The target is an HNH domain-containing protein from Alteromonadales.

Target sequence: MSALRDELLYPELEDFDECPYCGIGEPTTLDHYLPKEEFPEFSVLSTNLIPVCGVCNSNYKGRIWIKNGNRLFLHTYYDQFPDEYLLEASVTVTNKVVINFSTIFVAAEPYFCNIFNHHFDKLCLNKRYKRKASAEIIRKRRSLERVYRRNNSANDISNFLREEANGLEIDYSKIIGKLFYIELCQTQ

Starting binder: DDDDDDDDSPARRERREFLEKFRRRFGSLDGLLARVLFQLAENFLGATTAEERRRAAEAVFRFLEDDD

The two are predicted to dock like this:
């Protein structure tokens, strides 16, 4: 195994173990951002090699990167995220829980947001994020039952869910950027 | 935090900064899940009657549908 391949795929354990395209999968493959079949001259350039999960690489991106002059995927090295929230979640509770994820369009950054919208769509991130949210809530079912049964209290259930949400943010804050993220959430 | 073997450090540092920036730029999945839980919590606070609370609890206790 080459030293470059090892450095790209196997970072230090505490740093990052999530796919930069989706945030879900483990980045065990290298995506040729510019496909090697069309751009063999860039096939070994380290900035053209992005560590991503197999699902993003093979199932969704494949060899595509552009359509009609418009890029379809963010480039991990070269695209700069605006200092704004770009994703939102919507939850409604009626006879069932309905969850949707969508992108937020920042009017000051139309070029970036157009690429990000394509990225979100082409990687099927709404559906993939819904599955993760469903699993998270299902995992909490028994704790929710205990909290609800103890007092039959909406307030106690709400407090439990807020504490679980805070726990998710604290776990992320062990990564260098999480304190910054907590401030953004509080300021909206 | 091995920050300082100069022959290895420049490539390793650049890669670490790259991965850190990328994770920040994407917004973490944990942050999105936290927002889901916060919004679910707000829906429970809005349940002002015992029947509304029962309905909301039952909705949470079911599997979410994911066939869309």
């Amino acid at each position: 195994m080459s030293a470059l391949r090892d450095e790209l795929l196997y970072p230090e354990l505490e740093d990052f173990d999530e796919c930069p395209y989706c945030g879900i999968g483990e980045p065990t493959t290298l995506d040729h951002y510019l496909p090697k079949e069309e751009f063999p001259e860039f096939s070994v350039l380290s900035t053209n090699l992005i560590p991503v999960c197999g699902v993003c690489n093979s199932n969704y991106k494949g060899r595509i990167w552009i359509k009609n002059g418009n890029r379809l995927f963010l480039h991990t090295y070269y695209d700069q995220f605006p200092d704004e929230y770009l994703l939102e979640a919507s939850v409604t509770v009626t006879n069932k829980v309905v969850i949707n994820f969508s992108t937020i369009f920042v009017a000051a950054e139309p070029y970036f947001c157009n690429i990000f919208n394509h990225h979100f769509d082409k990687l099927c991130l709404n559906k993939r994020y819904k599955r993760k949210a469903s699993a998270e809530i299902i995992r909490k079912r028994r704790s929710l039952e205990r909290v609800y049964r103890r007092n039959n209290s909406a307030n106690d259930i709400s407090n439990f869910l807020r504490e679980e949400a805070n726990g998710l943010e604290i776990d992320y804050s062990k990564i260098i950027g999480k304190l910054f993220y907590i401030e953004l959430c509080q300021t909206q | 935090d091995d920050d300082d073997d100069d022959d290895d450090s420049p490539a390793r540092r650049e890669r670490r900064e790259f991965l850190e920036k990328f994770r920040r730029r994407f917004g973490s999945l944990d942050g999105l899940l936290a927002r889901v839980l916060f919004q679910l919590a707000e829906n429970f606070l809005g349940a002002t009657t015992a029947e509304e609370r029962r309905r909301a609890a039952e909705a949470v206790f079911r599997f979410l549908e994911d066939d869309d």

Every structure and outcome here comes from a computer prediction, and none has been tested in the lab.

## Variant 1: L37→A

Problem: Binder L37, in helix 2, rests against target K140, E164 and A165. What happens when it shrinks to alanine?

Solution: Predicted binding is reduced, so the starting binder remains the working design. The variant cannot be placed reliably on the target, but alanine probably leaves empty the space that leucine fills.

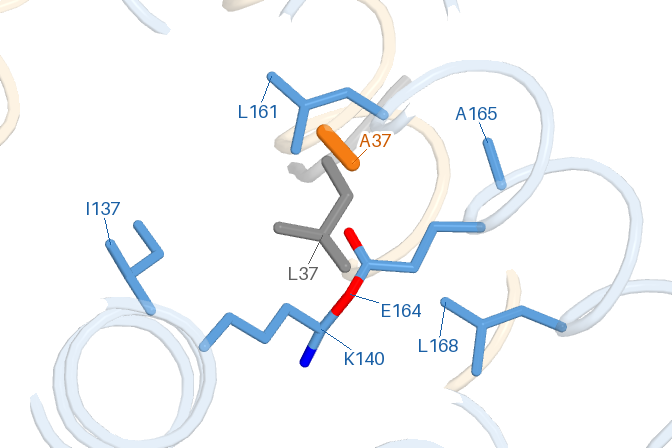
L37→A near target K140, E164 and A165, with the old side chain gray, the new one orange and target residues blue. In every panel, a dashed line is a polar contact in that particular model; the text counts only contacts that most of the models share.

## Variant 2: L19→F

Problem: In helix 1, binder L19 only grazes target F16. What does an aromatic ring do here?

Solution: Predicted binding is about the same, and leucine stays. The ring meets target D17 and P20, and binder L33 picks up target K132, but these contacts bring no clear benefit.

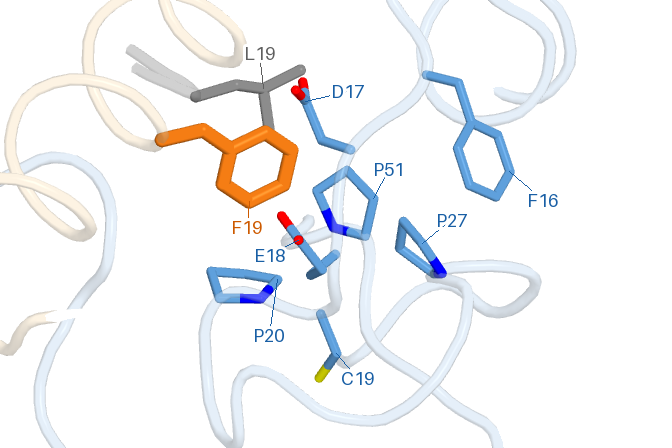
L19→F beside target F16, D17 and P20.

## Variant 3: F22→H

Problem: Binder F22, in helix 1, lies against target P20 and Y21. How does the smaller, more polar ring of histidine compare?

Solution: The calculation has no clear preference, so F22 remains. The modelled arrangement is too uncertain to show whether histidine makes the same contacts.

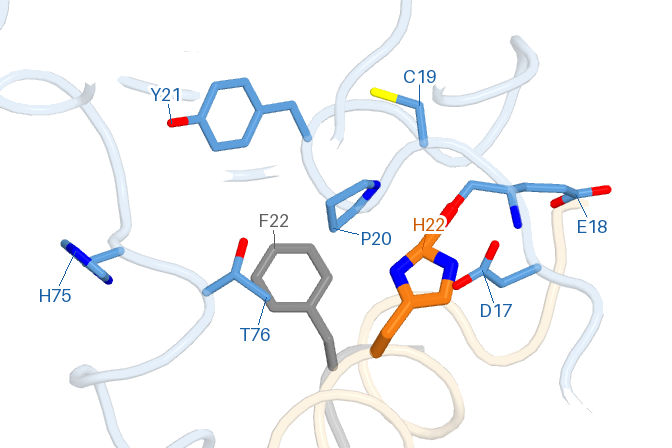
F22→H near target P20 and Y21.

## Variant 4: V36→L/F38→L/Q39→V

Problem: In helix 2, binder V36 touches target V91, I99 and F101, and binder F38 meets target R162 and A165. Binder Q39 touches target V91 and hydrogen-bonds to the backbone of target A89. What if they become leucine, leucine and valine?

Solution: This variant is expected to be a weaker binder and is dropped. No dependable structure emerges. Valine's side chain cannot make glutamine's hydrogen bond, which may contribute, but any of the edits could be responsible.

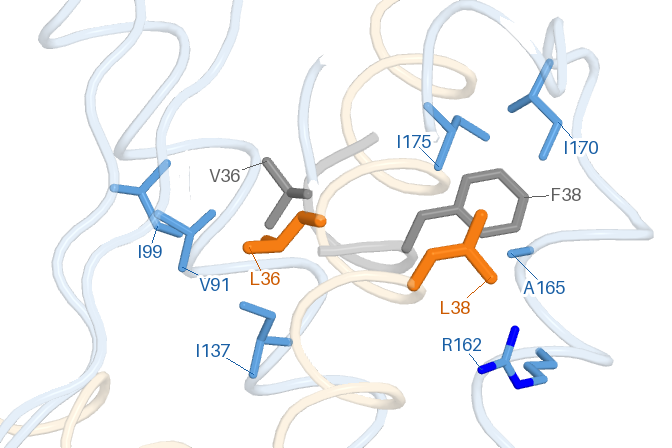
V36→L/F38→L among target V91, I99, R162 and A165.

## Variant 5: A56→T/A59→L/F61→L

Problem: In helix 3, binder A56 brushes target V93, binder A59 touches target K96, and binder F61 covers target L144, E145 and Y148. What comes of enlarging both alanines and trading the ring for leucine?

Solution: Predicted binding hardly moves, and none of the edits is kept. With the binder's position unresolved, it is unclear whether each is harmless or their effects cancel.

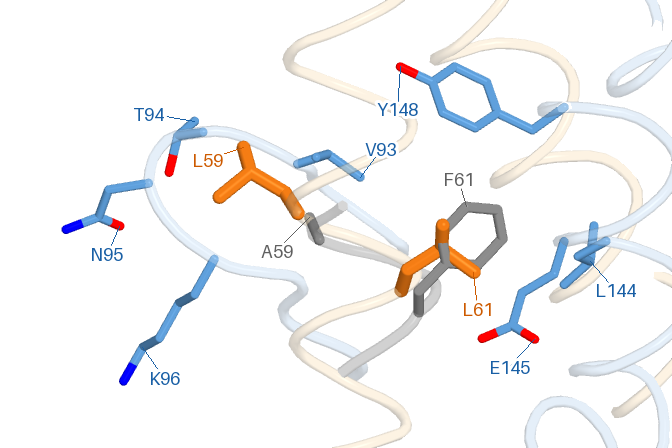
A59→L/F61→L near target K96, L144, E145 and Y148.

## Variant 6: L40→Y

Problem: Binder L40, in helix 2, sits against the hydrophobic target residues V91 and L161. How does tyrosine fare there?

Solution: The edit is expected to hurt binding and is discarded. There is no trustworthy model of its contacts, though a rigid ring with a polar tip may fit poorly between these side chains.

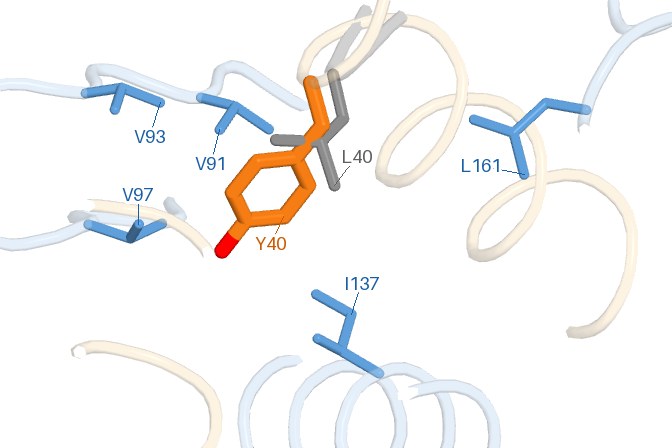
L40→Y among target V91, V97 and L161.

## Variant 7: L40→N

Problem: Asparagine is closer to leucine in size, but polar. What happens when it replaces binder L40 beside target V91 and L161?

Solution: It is predicted to bind more weakly, so L40 stays. The placement is again uncertain. Together, the two replacements suggest that this site prefers a nonpolar side chain of about leucine's size.

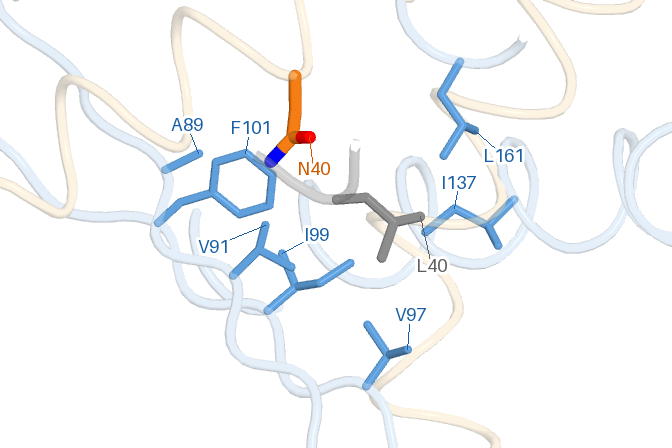
L40→N laid onto the earlier pose, near target V91, V97 and L161.

## Variant 8: R12→E

Problem: Binder R12, in helix 1, makes only glancing contact with target E7 and E12. Does reversing its charge matter?

Solution: Predicted binding is essentially unchanged, and arginine is retained. The new contacts cannot be read with confidence, but the position may be too peripheral for its charge to count.

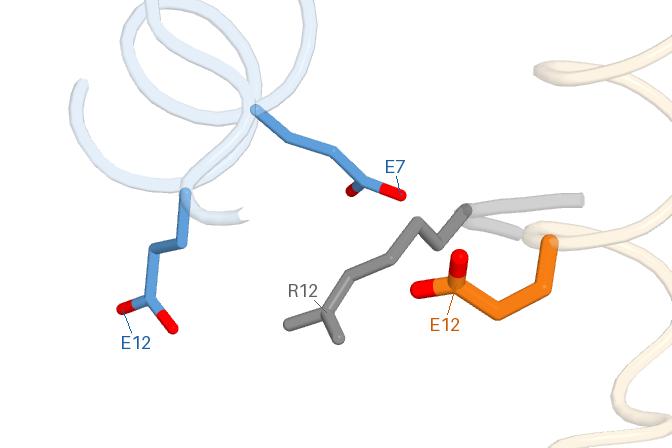
R12→E near target E7 and E12.

## Variant 9: F26→Y

Problem: Binder F26, in helix 1, nestles among target Y21, F81, F116 and L125. What does adding a hydroxyl do?

Solution: The calculation rates the two about equally, so F26 stays. Tyrosine touches target L87 instead, and binder L33 gains target K132. The contacts do not explain why such a shift matters so little.

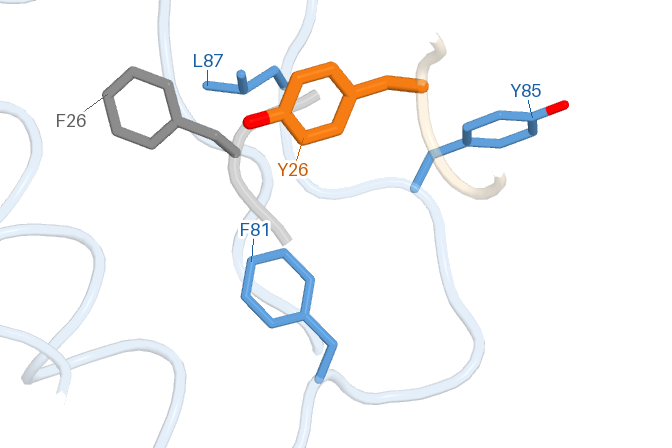
F26→Y near target F81, Y85 and L87, with the old binder laid onto the new pose.

## Variant 10: A57→V

Problem: Binder A57, in helix 3, touches target Y148. How does the larger, branched valine compare?

Solution: The variant is predicted to bind more tightly and becomes the working design. Valine keeps target Y148 and reaches target A154 and I157, probably filling hydrophobic space that alanine leaves open. Elsewhere, binder A59 gains target N95, while binder F44 loses target L161.

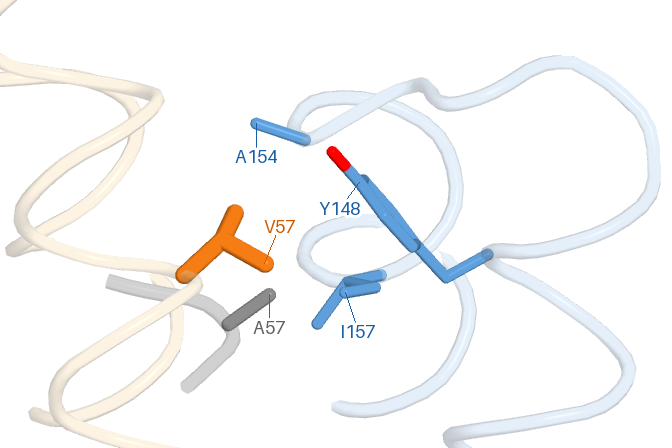
A57→V beside target Y148, A154 and I157.

## Variant 11: F38→R

Problem: In the working design, F38 of helix 2 lies against target R162, A165 and C185. What if it becomes a positively charged arginine?

Solution: Predicted binding stays level, and the edit is not kept. Arginine still touches target A165, hydrogen-bonds to target N166 and forms a salt bridge with target E169. These bonds may only repay the cost of losing the ring and stripping water from charged groups.

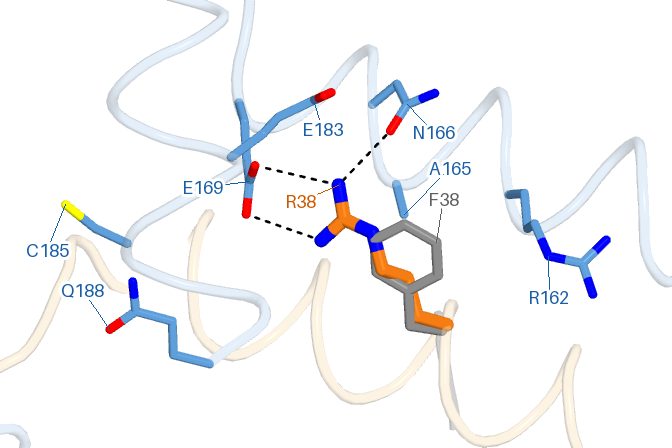
F38→R near target R162, A165, N166 and E169.

## Variant 12: L32→I

Problem: Binder L32, in helix 2, contacts target L87, F101 and Y129. Isoleucine is the same size but branches nearer the backbone. Does that make a difference?

Solution: The edit is favored by the calculation and joins the working design. Isoleucine keeps target F101 and Y129 but leaves L87. Binder F18 gains target L74 and binder F22 gains target Y21 and C22, while some other contacts disappear. The benefit may therefore be indirect, through the seating of helix 1.

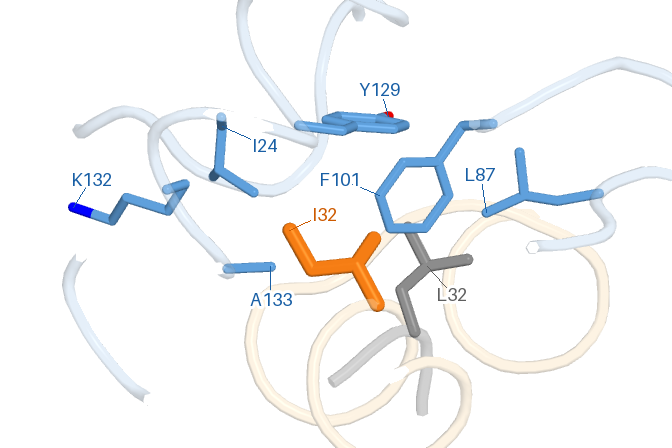
L32→I among target L87, F101 and Y129.

## Variant 13: A11→L

Problem: Binder A11, early in helix 1, scarcely reaches target Y77. What does leucine do in its place?

Solution: Predicted binding is improved, and the edit is carried forward. Leucine settles against target S46, T47 and Y77. Binder E14 also meets target Y77, while binder R15 touches target P20 and hydrogen-bonds to the backbone of target E18. The longer side chain seems to anchor this end of the helix.

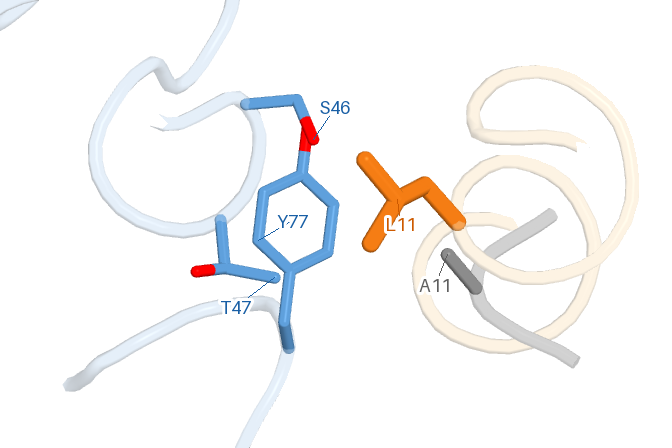
A11→L beside target S46, T47 and Y77, with the old binder laid onto the new pose.

## Variant 14: G31→R

Problem: Binder G31, in helix 2, has no side chain and only skims target E169. What follows from putting arginine there?

Solution: The result is expected to be a weaker binder, so glycine stays. Arginine touches target Y85 and Y172 and hydrogen-bonds to the former, but binder R15 loses target P20 and its hydrogen bonds to the backbone of target E18 and P51. The local gain may come at the expense of helix 1.

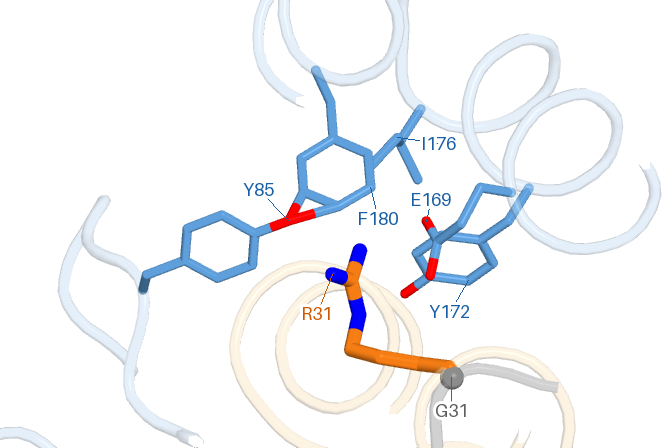
G31→R near target Y85, E169 and Y172.

## Variant 15: K21→I/A41→M/L64→Y

Problem: Binder K21, in helix 1, touches target F81. Binder A41, in helix 2, sits against target S158, L161 and R162, with its backbone hydrogen-bonded to that serine. Binder L64, in helix 3, meets target I137, R141 and L144. How do isoleucine, methionine and tyrosine fare in their places?

Solution: This variant is predicted to bind far more weakly and is rejected. It has no reliable modelled position. Methionine or tyrosine could crowd a closely packed site, but the loss cannot be assigned to one edit.

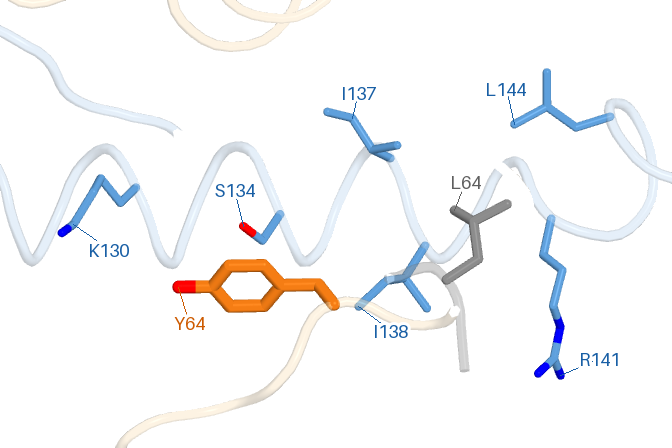
L64→Y laid onto the earlier pose, near target I137, R141 and L144.

## Variant 16: E14→R/R25→K/F44→L

Problem: In helix 1, binder E14 touches target Y77. Binder R25 contacts target D83 and E84, with a salt bridge to the former and a backbone-to-backbone hydrogen bond with target L86. In helix 2, binder F44 meets target A154, I157, S158 and L161. What do a charge reversal and two smaller side chains do together?

Solution: The combination is expected to help binding and is adopted. Binder R14 still touches target Y77. Binder K25 loses the salt bridge, keeps the other contacts and adds target Y85, while binder L44 touches only target I157 and S158. Elsewhere, binder I32 gains target K132, and binder E65 approaches the like-charged target E145. These mixed changes neither explain the gain clearly nor single out an edit.

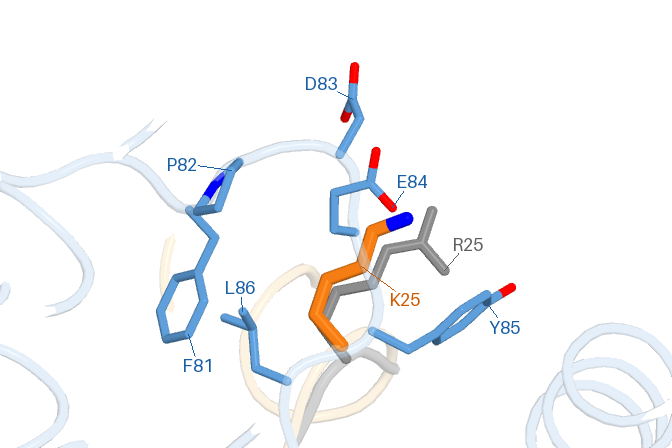
R25→K beside target D83, E84, Y85 and L86.

## Variant 17: N43→P

Problem: Binder N43, in helix 2, touches target T92 and V93 and hydrogen-bonds to the backbone of target V91 and V93. What does proline do here?

Solution: The edit is disfavored by the calculation, and N43 stays. Proline touches only target V93 and makes neither hydrogen bond. That loss is a likely cause, and proline may also distort the helix.

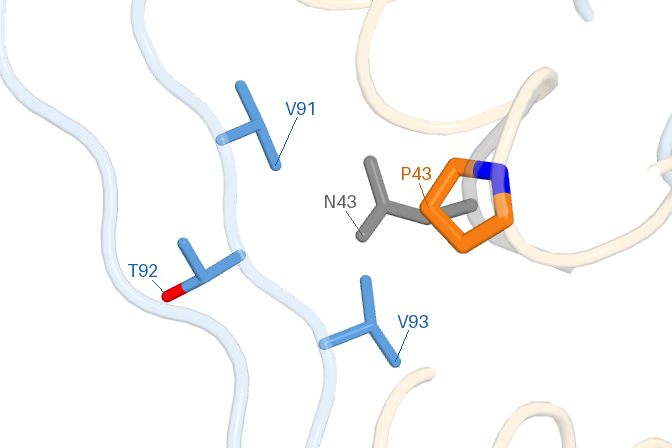
N43→P beside target V91, T92 and V93.

## The final design

The best design is variant 16, which carries A11→L/E14→R/R25→K/L32→I/F44→L/A57→V. It is expected to be a much stronger binder than the starting design, and its interface is modelled with confidence.

Final binder: DDDDDDDDSPLRRRRREFLEKFRRKFGSLDGILARVLFQLAENLLGATTAEERRRAVEAVFRFLEDDD

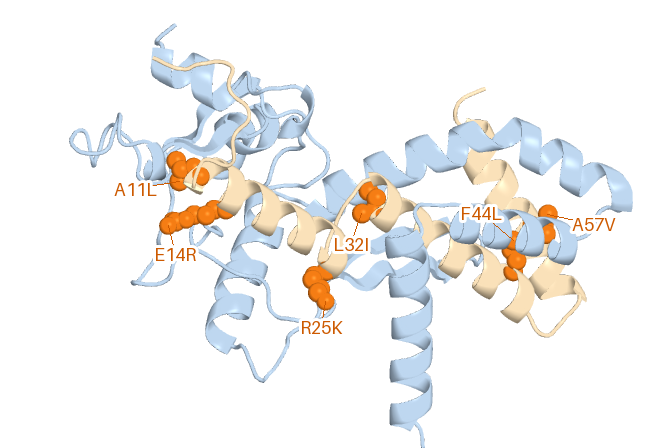
The final complex, with the target pale blue, the binder pale orange and the side chains that differ from the start as orange spheres.

## What this target wants

The predictions favor well-fitted hydrophobic side chains across all three binder helices. In helix 2, that means isoleucine at 32 against target F101 and Y129, leucine at 37 against target I137, K140 and A165, and leucine at 40 against target V91 and L161. They also favor modest growth where alanine seems to leave room: leucine at binder position 11, by target Y77, and valine at 57, by target Y148.

Hydrogen bonds to the target's backbone appear to matter too, since variants that lose those of binder R15 or N43 are predicted to bind more weakly. Binder R14, K25 and L44 are supported only as a set. Extra contacts alone guarantee nothing, as the level predictions for L19→F and F38→R show.

On the binder, the calculations argue against alanine at 37, tyrosine or asparagine at 40, arginine at 31 and proline at 43. They also disfavor the combinations V36→L/F38→L/Q39→V and, most strongly, K21→I/A41→M/L64→Y.